The binder covers a largely hydrophobic strand on the Meta domain protein from Capnocytophaga, together with the adjoining loops and part of a helix that carries acidic side chains. All structures and binding outcomes described here are computed, and none is measured in the laboratory.

Target sequence: MKKIKFLMLLSVAIGLGSCNTARVNSNSLQGEWQLVTMGTTAVTAEAQPTLKLNVKEMKVNGSDSCNTFMGGIVKVSDNELVFSDLASTLMLCPDKMEVADAFGSAMKKVAKYEVKNEQLLLKDDKGTVLLTFAKK

Starting binder, 89 residues: SKFNPSKYGLPPSAKMPPYLEGFEGMPPIVLVHEDMFDEFLEIARELGVSEDEFEIIGYEPDKKMVRIKFKDPEKLEKVLRGVKERAQQ

Folding the sequences together gives this model.
């Protein structure tokens, strides 16, 4: 009877370790971010897109400088980030349409991420940096 | 303001829920900043979208947005593409 009890205790301990490893890097996504670079081009302070990530609820929202947008996170891992189709307000703003369009186009290509030095890098499926954010 | 709501039979402020692109079943509504309204009309005309394809249904003075409803969502998409193309020039 004592030998059977020890075998059961060992089985339970193995399962818990795997779950913790899968979530460590993705928690760094949580919070609010302000766009500083689109590709290699810095954006102006007055027309900066914003991004809010809620990894706990798998939600994304923000601004493309003109319109607000919202949607879901459909996949997140240590280095992968995939958004649902995003809904947005439908406004035409003077002097912001080029930035807003470029930001929205980049967001559709996002497949990977990296967080380092309080910067969020959003990347396409080949690892090319599309968008660089600073923590708000 | 350059935009006069009474010219289009509107009250000084008409409130409607915002249209969100990507939601099924929502009417094709766009908000056009008053400073872009004449350009919006010009682009629609250049693309062959007549003024009877859309209706000015409201004005939001806090954001200076003209609320415009299209009869046909494909015509709205056509005009929006034209705006994006002009902004890239």
């Amino acid at each position: 009877m004592k030998k059977i009890k020890f075998l059961m205790l060992l089985s339970v301990a193995i399962g818990l370790g795997s779950c913790n490893t899968a979530r460590v890097n993705s928690n760094s996504l949580q919070g609010e971010w302000q766009l500083v670079t689109m590709g290699t081009t810095a954006v102006t302070a007055e027309a900066q897109p914003t991004l809010k990530l809620n990894v706990k609820e798998m939600k994304v929202n923000g601004s493309d400088s003109c319109n607000t947008f919202m949607g879901g996170i459909v996949k997140v891992s240590d280095n992968e980030l995939v958004f649902s189709d995003l809904a947005s307000t439908l406004m035409l703003c003077p002097d912001k349409m080029e930035v807003a369009d470029a930001f929205g186009s980049a967001m559709k290509k996002v497949a990977k991420y990296e967080v380092k030095n309080e910067q969020l890098l959003l990347k396409d499926d080949k690892g090319t940096v599309l968008l660089t954010f600073a923590k708000k | 303001s350059k935009f006069n709501p009474s010219k289009y039979g509107l009250p000084p402020s008409a409130k409607m829920p915002p249209y969100l692109e990507g939601f099924e079943g929502m009417p094709p509504i766009v908000l056009v900043h008053e400073d872009m309204f004449d350009e919006f009309l010009e682009i629609a005309r250049e693309l062959g979208v007549s003024e009877d394809e859309f209706e000015i249904i409201g004005y939001e003075p806090d954001k200076k947005m003209v609320r415009i409803k299209f009869k046909d969502p494909e015509k709205l998409e056509k005009v929006l593409r034209g705006v994006k193309e002009r902004a890239q020039q």

Residues belong to the binder unless marked as the target's. At the start, Glu21 in the first strand forms a backbone hydrogen bond with target Ser88, while Leu31 and His33 in the second pair with the target backbone at Leu90 and Leu92. Side chains from both binder helices gather around target Leu92. Each trial is compared with the incumbent, the best design up to that point.

## Trial 1

The mutations p.Gly9Arg/p.Glu21Arg/p.Phe23Asn are predicted to be advantageous, and the variant becomes the incumbent. Arg21 keeps the backbone bond to target Ser88 and adds contact with target Leu90, plausibly through the aliphatic part of its side chain. In a loop, Asn23 gives up the contact of Phe23 with target Ala87. Position 9 has no lasting contact either way. No single mutation can take the credit.

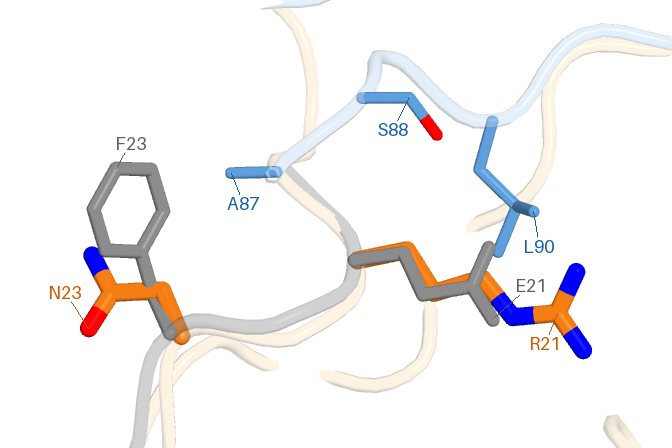
Mutations p.Glu21Arg/p.Phe23Asn, with old side chains in gray, new ones in orange, and target Ala87, Ser88 and Leu90 in blue. Only one of the repeated predictions is pictured each time, with dashes for its possible hydrogen bonds; the description keeps to bonds found in a majority of the models.

## Trial 2

With p.Val30Ser/p.Leu31Arg, the design scores far below the incumbent. In the second strand, Val30 lies against target Leu90 and Leu92, and Leu31 against target Met91. The variant cannot be placed reliably, perhaps because a hydroxyl and a charge together suit this nonpolar surface poorly.

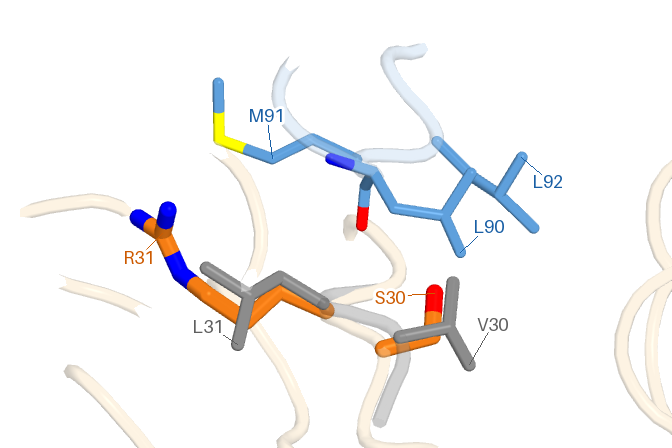
Mutations p.Val30Ser/p.Leu31Arg overlaid on the earlier pose, beside target Leu90, Met91 and Leu92.

## Trial 3

The calculation strongly disfavors p.Met36Tyr/p.Lys84His. Met36, in the first helix, nestles among target Leu92, Cys93, Pro94 and Met97, and Lys84, in the second, forms a salt bridge with target Asp101. No dependable complex emerges for the variant. A rigid ring may fit badly where methionine bends, and mostly neutral histidine is a poor substitute for a charged lysine.

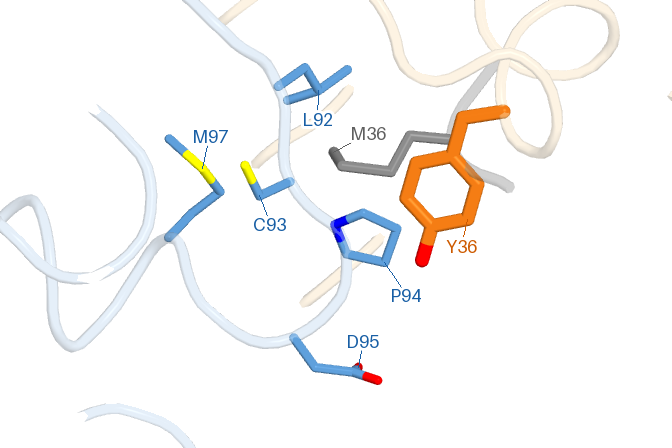
Mutation p.Met36Tyr among target Leu92, Cys93, Pro94 and Met97.

## Trial 4

Predicted affinity is far lower for p.Leu20His/p.Arg21Pro/p.Met36Glu. In the incumbent, Leu20 touches target Met70 and Arg21 pairs with target Ser88. Proline lacks the amide hydrogen used in strand pairing, and glutamate would bring charge into the nonpolar surroundings of Met36. Either could explain why the variant has no well-defined binding mode.

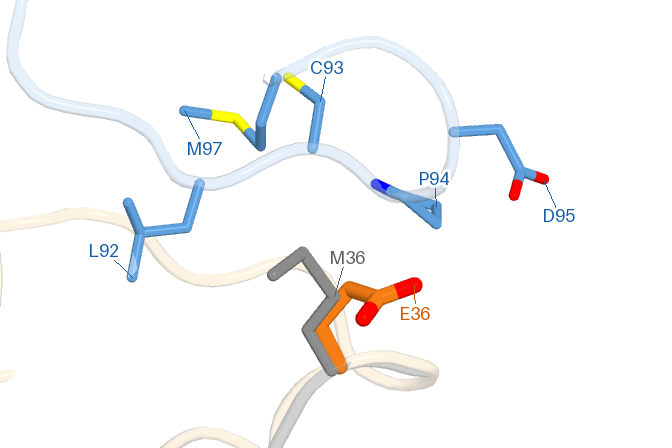
Mutation p.Met36Glu superimposed on the earlier pose, near target Leu92, Pro94, Asp95 and Met97.

## Trial 5

The variant p.Leu31Ser/p.Leu80Ser is predicted to bind more weakly. Ser31 preserves the backbone bonds and the contact with target Met91. In the second helix, however, Ser80 only grazes target Leu92, whereas Leu80 meets both target Leu90 and Leu92. Lost hydrophobic packing is a likely cause, although contacts also shift at Lys84 and Gln88.

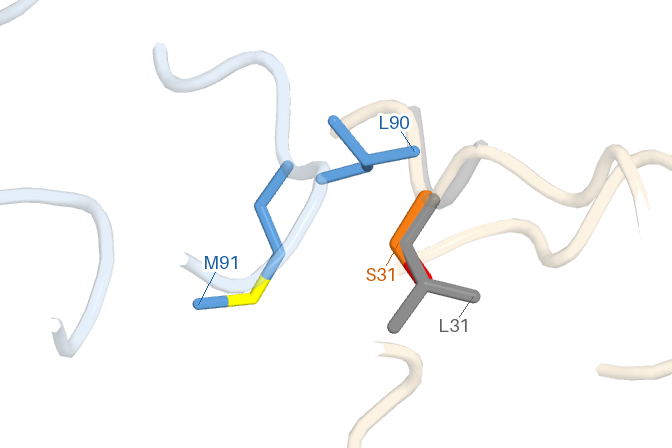
Mutation p.Leu31Ser beside target Leu90 and Met91.

## Trial 6

The pair p.Lys84Asn/p.Gln88Phe scores below the incumbent. Asn84 still reaches target Asp101, but with a neutral hydrogen bond in place of the salt bridge. Phe88 rests against target Glu98 and Asp101 without the hydrogen bond that Gln88 makes to the latter. This acidic patch appears to prefer the original charged and polar partners.

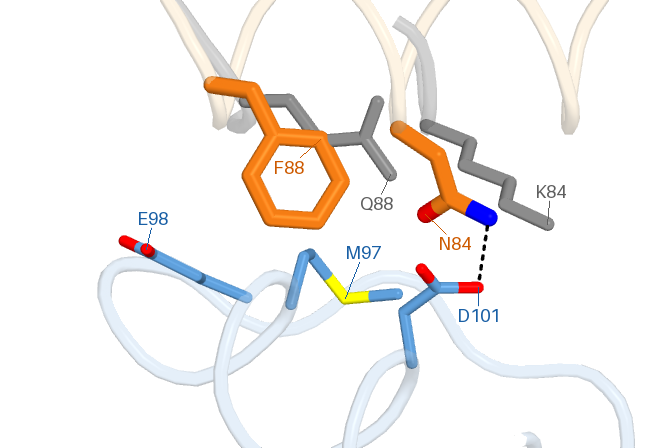
Mutations p.Lys84Asn/p.Gln88Phe with target Met97, Glu98 and Asp101.

## Trial 7

The mutations p.Leu20Ile/p.Ala87Lys are predicted to be tolerated, scoring about level with the incumbent, which stays. Ile20 trades leucine's packing against target Met70 for glancing contacts there and along the target strand. Lys87 touches target Met97 just as alanine does, so the position seems to have room for a longer side chain.

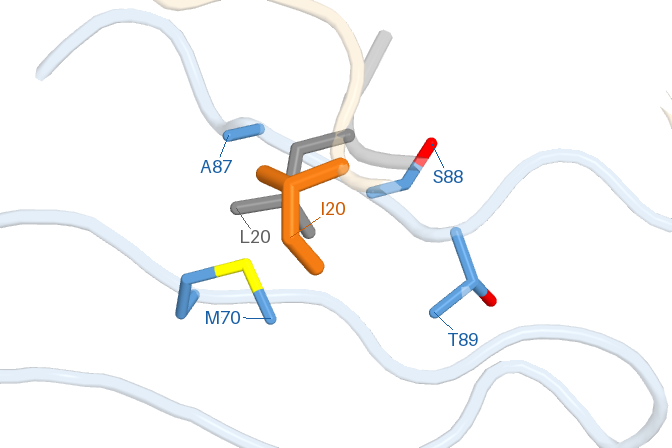
Mutation p.Leu20Ile near target Met70, Ala87, Ser88 and Thr89.

## Trial 8

The combination p.Met65Trp/p.Lys84His is predicted to be damaging. In the fourth strand, Trp65 keeps the contact with target Met91 and extends to target Cys93. His84 replaces the salt bridge to target Asp101 with a hydrogen bond, and Gln88 loses its own bond to that residue. As in trial 6, poorer pairing with the aspartate may outweigh added packing.

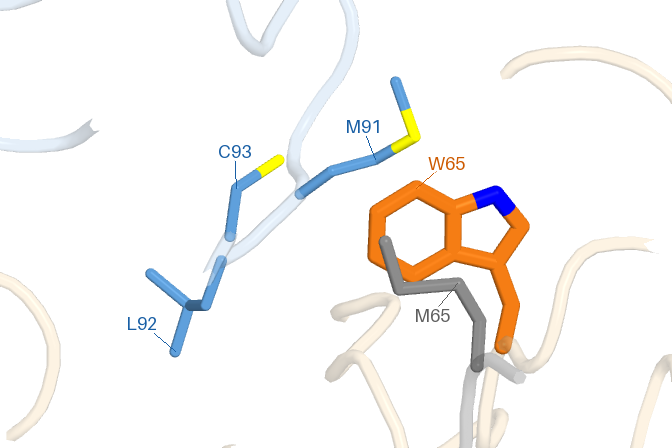
Mutation p.Met65Trp beside target Met91, Leu92 and Cys93.

## Trial 9

Predicted affinity is lower with p.Val30Ser/p.Asp35Asn. Ser30 holds on to target Leu90 but loses target Leu92, and Asn35 drops a faint contact with target Pro94. Met65 also parts from target Met91. The smaller, polar serine probably covers the strand less well than valine. A complex is still modelled, which suggests that Arg31 contributes to the larger loss in trial 2.

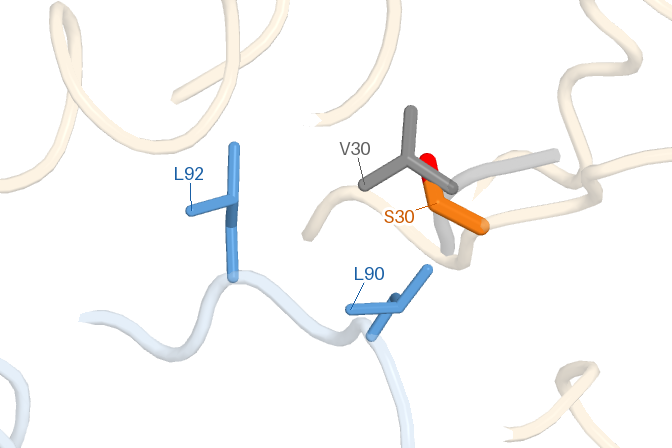
Mutation p.Val30Ser with target Leu90 and Leu92.

## Trial 10

The variant p.Met36Tyr/p.Ala87Gly scores far below the incumbent. Both original residues touch target Met97, and their replacements leave the binder's placement uncertain. Glycine may loosen the second helix, but Tyr36 is shared with trial 3, making a poor fit of its ring the simpler inference.

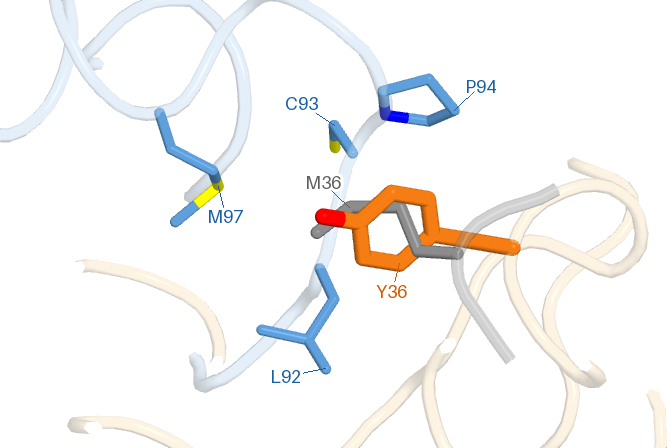
Mutation p.Met36Tyr next to target Leu92, Cys93, Pro94 and Met97.

## Trial 11

The variant p.Tyr19Ile/p.Ile29Gly is predicted to bind much more tightly and takes over as the incumbent. Ile19 retains tyrosine's packing against target Leu90 and adds a backbone hydrogen bond to it, while Leu20 now meets target Thr89. Position 29 only brushes target Leu90, before and after. Branched isoleucine favors strand geometry, and glycine may leave room for the strands to settle, but their contributions cannot be separated.

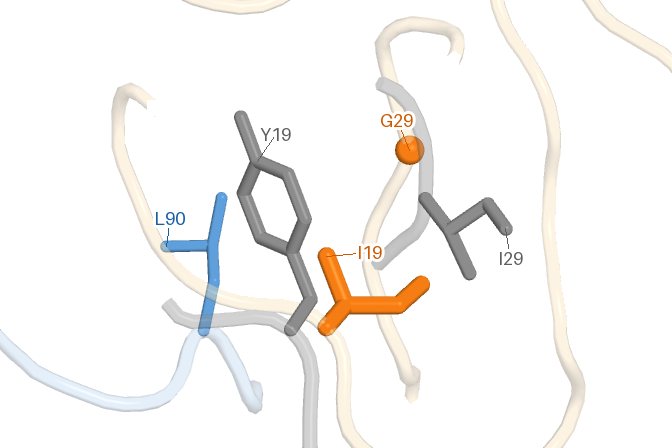
Mutations p.Tyr19Ile/p.Ile29Gly around target Leu90.

## Trial 12

The set p.Ile19Met/p.Met36Phe/p.Ala87Gln is strongly disfavored by the calculation. It alters the partner of target Leu90 at position 19, a light contact with the target helix at 87, and the methionine beside target Pro94. No reliable pose results. Another aromatic residue at 36 thus accompanies a large loss, consistent with a site that needs flexibility.

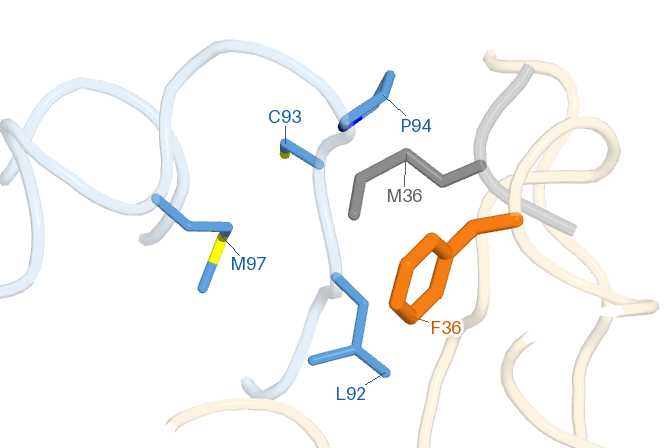
Mutation p.Met36Phe among target Leu92, Cys93, Pro94 and Met97.

## Trial 13

With p.Leu31His/p.Asp72Glu, the design scores above the incumbent and replaces it. Like leucine, His31 bonds through its backbone to target Leu90 and Leu92 and lies against target Met91. Loop position 72 has no persistent contact in either form. Asp35 gains packing against target Pro94, but the contacts at the mutated sites do not explain the improvement.

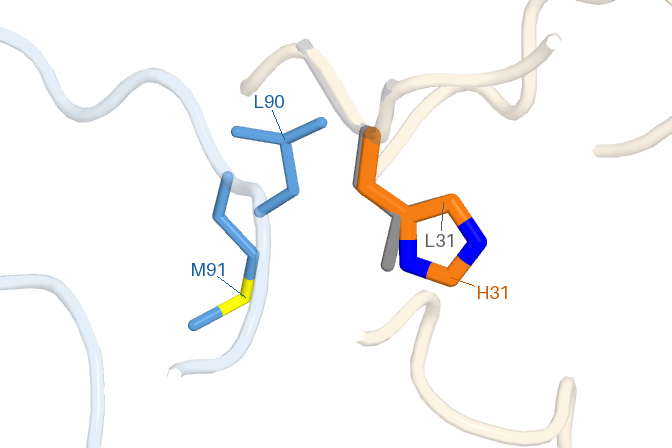
Mutation p.Leu31His beside target Leu90 and Met91.

## Trial 14

The mutations p.Ile19Tyr/p.Asn23Phe/p.Gly29Ser are predicted to be highly damaging. In the incumbent, Asn23 now forms a hydrogen bond with target Asp85, which Phe23 exchanges for contact with target Ala87. Tyr19 keeps the backbone bond to target Leu90, so that bond alone is unlikely to explain trial 11, and Ser29 remains marginal. Pro27, Asp35 and Met65 lose contacts while Pro18, Val30 and Leu76 gain them, suggesting an unfavorable shift across the interface.

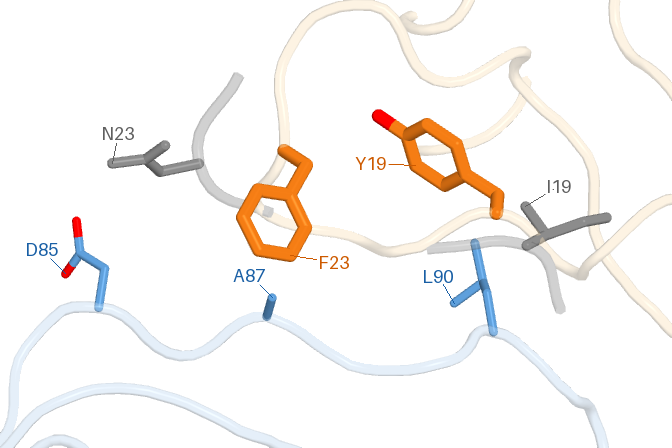
Mutations p.Ile19Tyr/p.Asn23Phe with target Asp85, Ala87 and Leu90.

## Trial 15

For p.Arg21His/p.Pro27Ile, predicted affinity is much lower. Arg21 pairs with target Ser88, and Pro27 rests on target Leu90 from the loop between the first two strands. Removing proline may relax a useful loop shape, but the variant's pose is too uncertain to establish a cause.

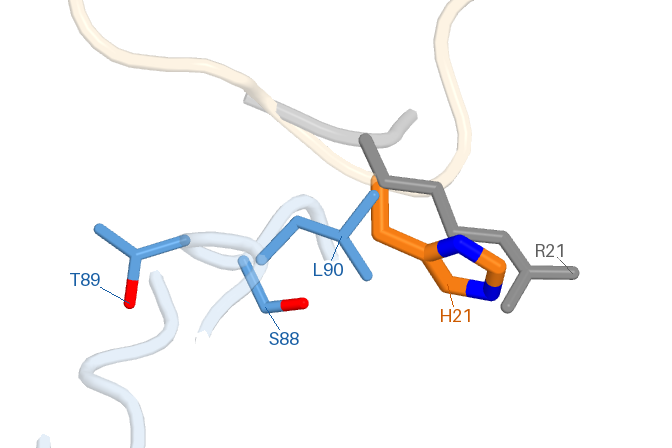
Mutation p.Arg21His overlaid on the earlier pose, along target Ser88, Thr89 and Leu90.

## Trial 16

The combination p.Leu20Phe/p.Val30Ser/p.Asp35Leu scores far below the incumbent. The original residues contact target Thr89, Leu90 and Pro94, respectively, and the variant finds no convincing placement. Ser30 has accompanied a loss each time, although bulk at 20 or the removal of charge at 35 could also matter.

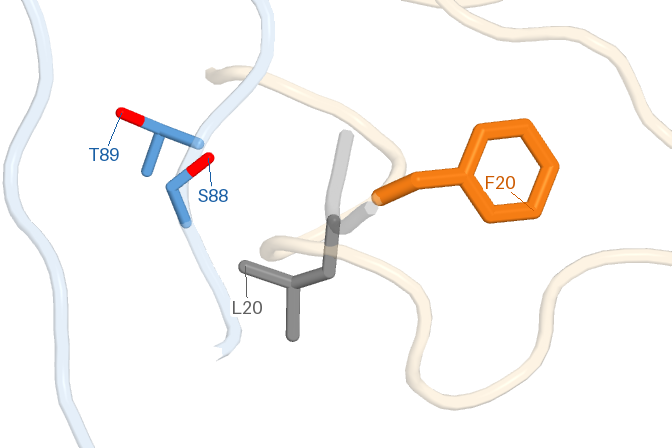
Mutation p.Leu20Phe superimposed on the earlier pose, near target Ser88 and Thr89.

## Trial 17

The variant p.Arg21Glu/p.Asn23Lys/p.His31Trp is predicted to bind far more weakly. Glu21 and Trp31 maintain the backbone pairing and touch target Leu90 and Met91, respectively. Lys23 loses asparagine's hold on target Asp85 despite its complementary charge. That lost bond may contribute, and intact strand pairing is evidently not enough.

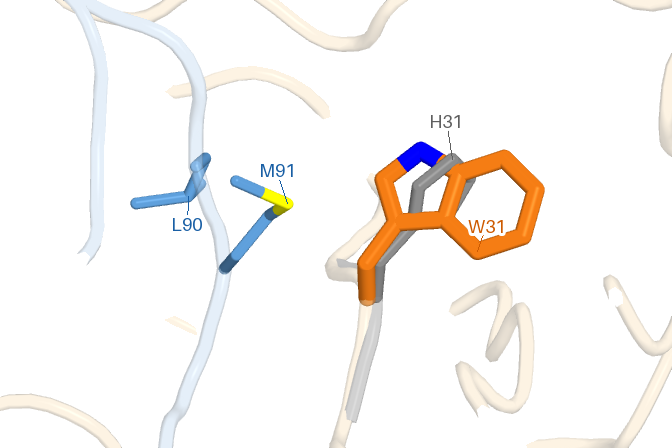
Mutation p.His31Trp beside target Leu90 and Met91.

## Trial 18

The calculation heavily disfavors p.Pro18Ala/p.His33Tyr. Pro18 only skims target Thr89, whereas His33 pairs with the backbone of target Leu92 and lies against target Pro94. No trustworthy complex is obtained. The larger tyrosine may crowd the target loop, or alanine may loosen the approach to the binder's first strand.

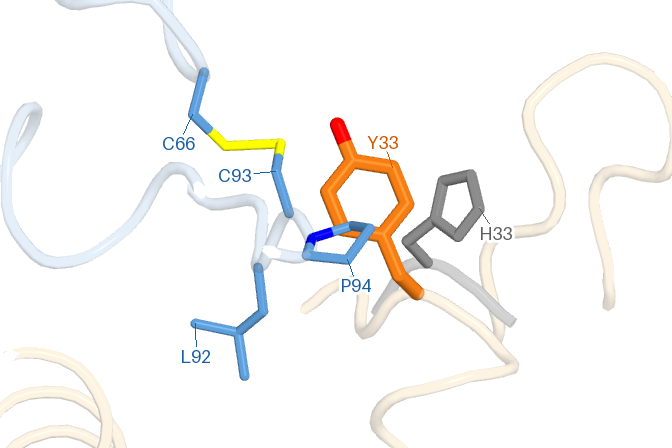
Mutation p.His33Tyr placed on the earlier pose, with target Cys66, Leu92, Cys93 and Pro94.

## The resulting design

The best design is the incumbent from trial 13, which scores far above the start and has a confidently predicted interface. It carries p.Gly9Arg/p.Tyr19Ile/p.Glu21Arg/p.Phe23Asn/p.Ile29Gly/p.Leu31His/p.Asp72Glu.

Final sequence: SKFNPSKYRLPPSAKMPPILRGNEGMPPGVHVHEDMFDEFLEIARELGVSEDEFEIIGYEPDKKMVRIKFKEPEKLEKVLRGVKERAQQ

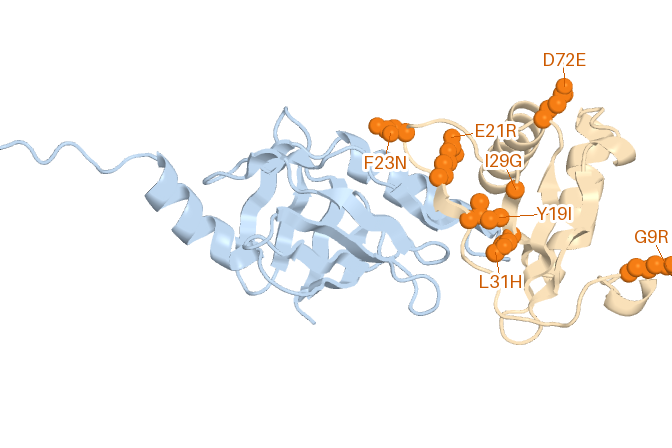
The final complex, with the target in pale blue, the binder in pale orange, and side chains that differ from the start as orange spheres.

The predictions favor a binder that pairs its backbone with target Ser88, Leu90 and Leu92 through positions 19, 21, 31 and 33, then covers the two leucines with nonpolar side chains such as Ile19, Pro27, Val30, Val32, Leu80 and Val83. Flexible, hydrophobic Met36 suits the site between target Leu92 and Met97. Ile19 is favored together with Gly29, and histidine serves at 31, against target Met91.

At the edges, the predictions favor polar partners for the target's aspartates: Asn23 for target Asp85, and positively charged Lys84 with hydrogen-bonding Gln88 for target Asp101. Because every trial combines mutations, these individual preferences remain inferences. They argue against aromatic or acidic residues at 36, serine at 30 or 80, proline within the paired strand, larger rings at 31 or 33, and loss of the charge at 84.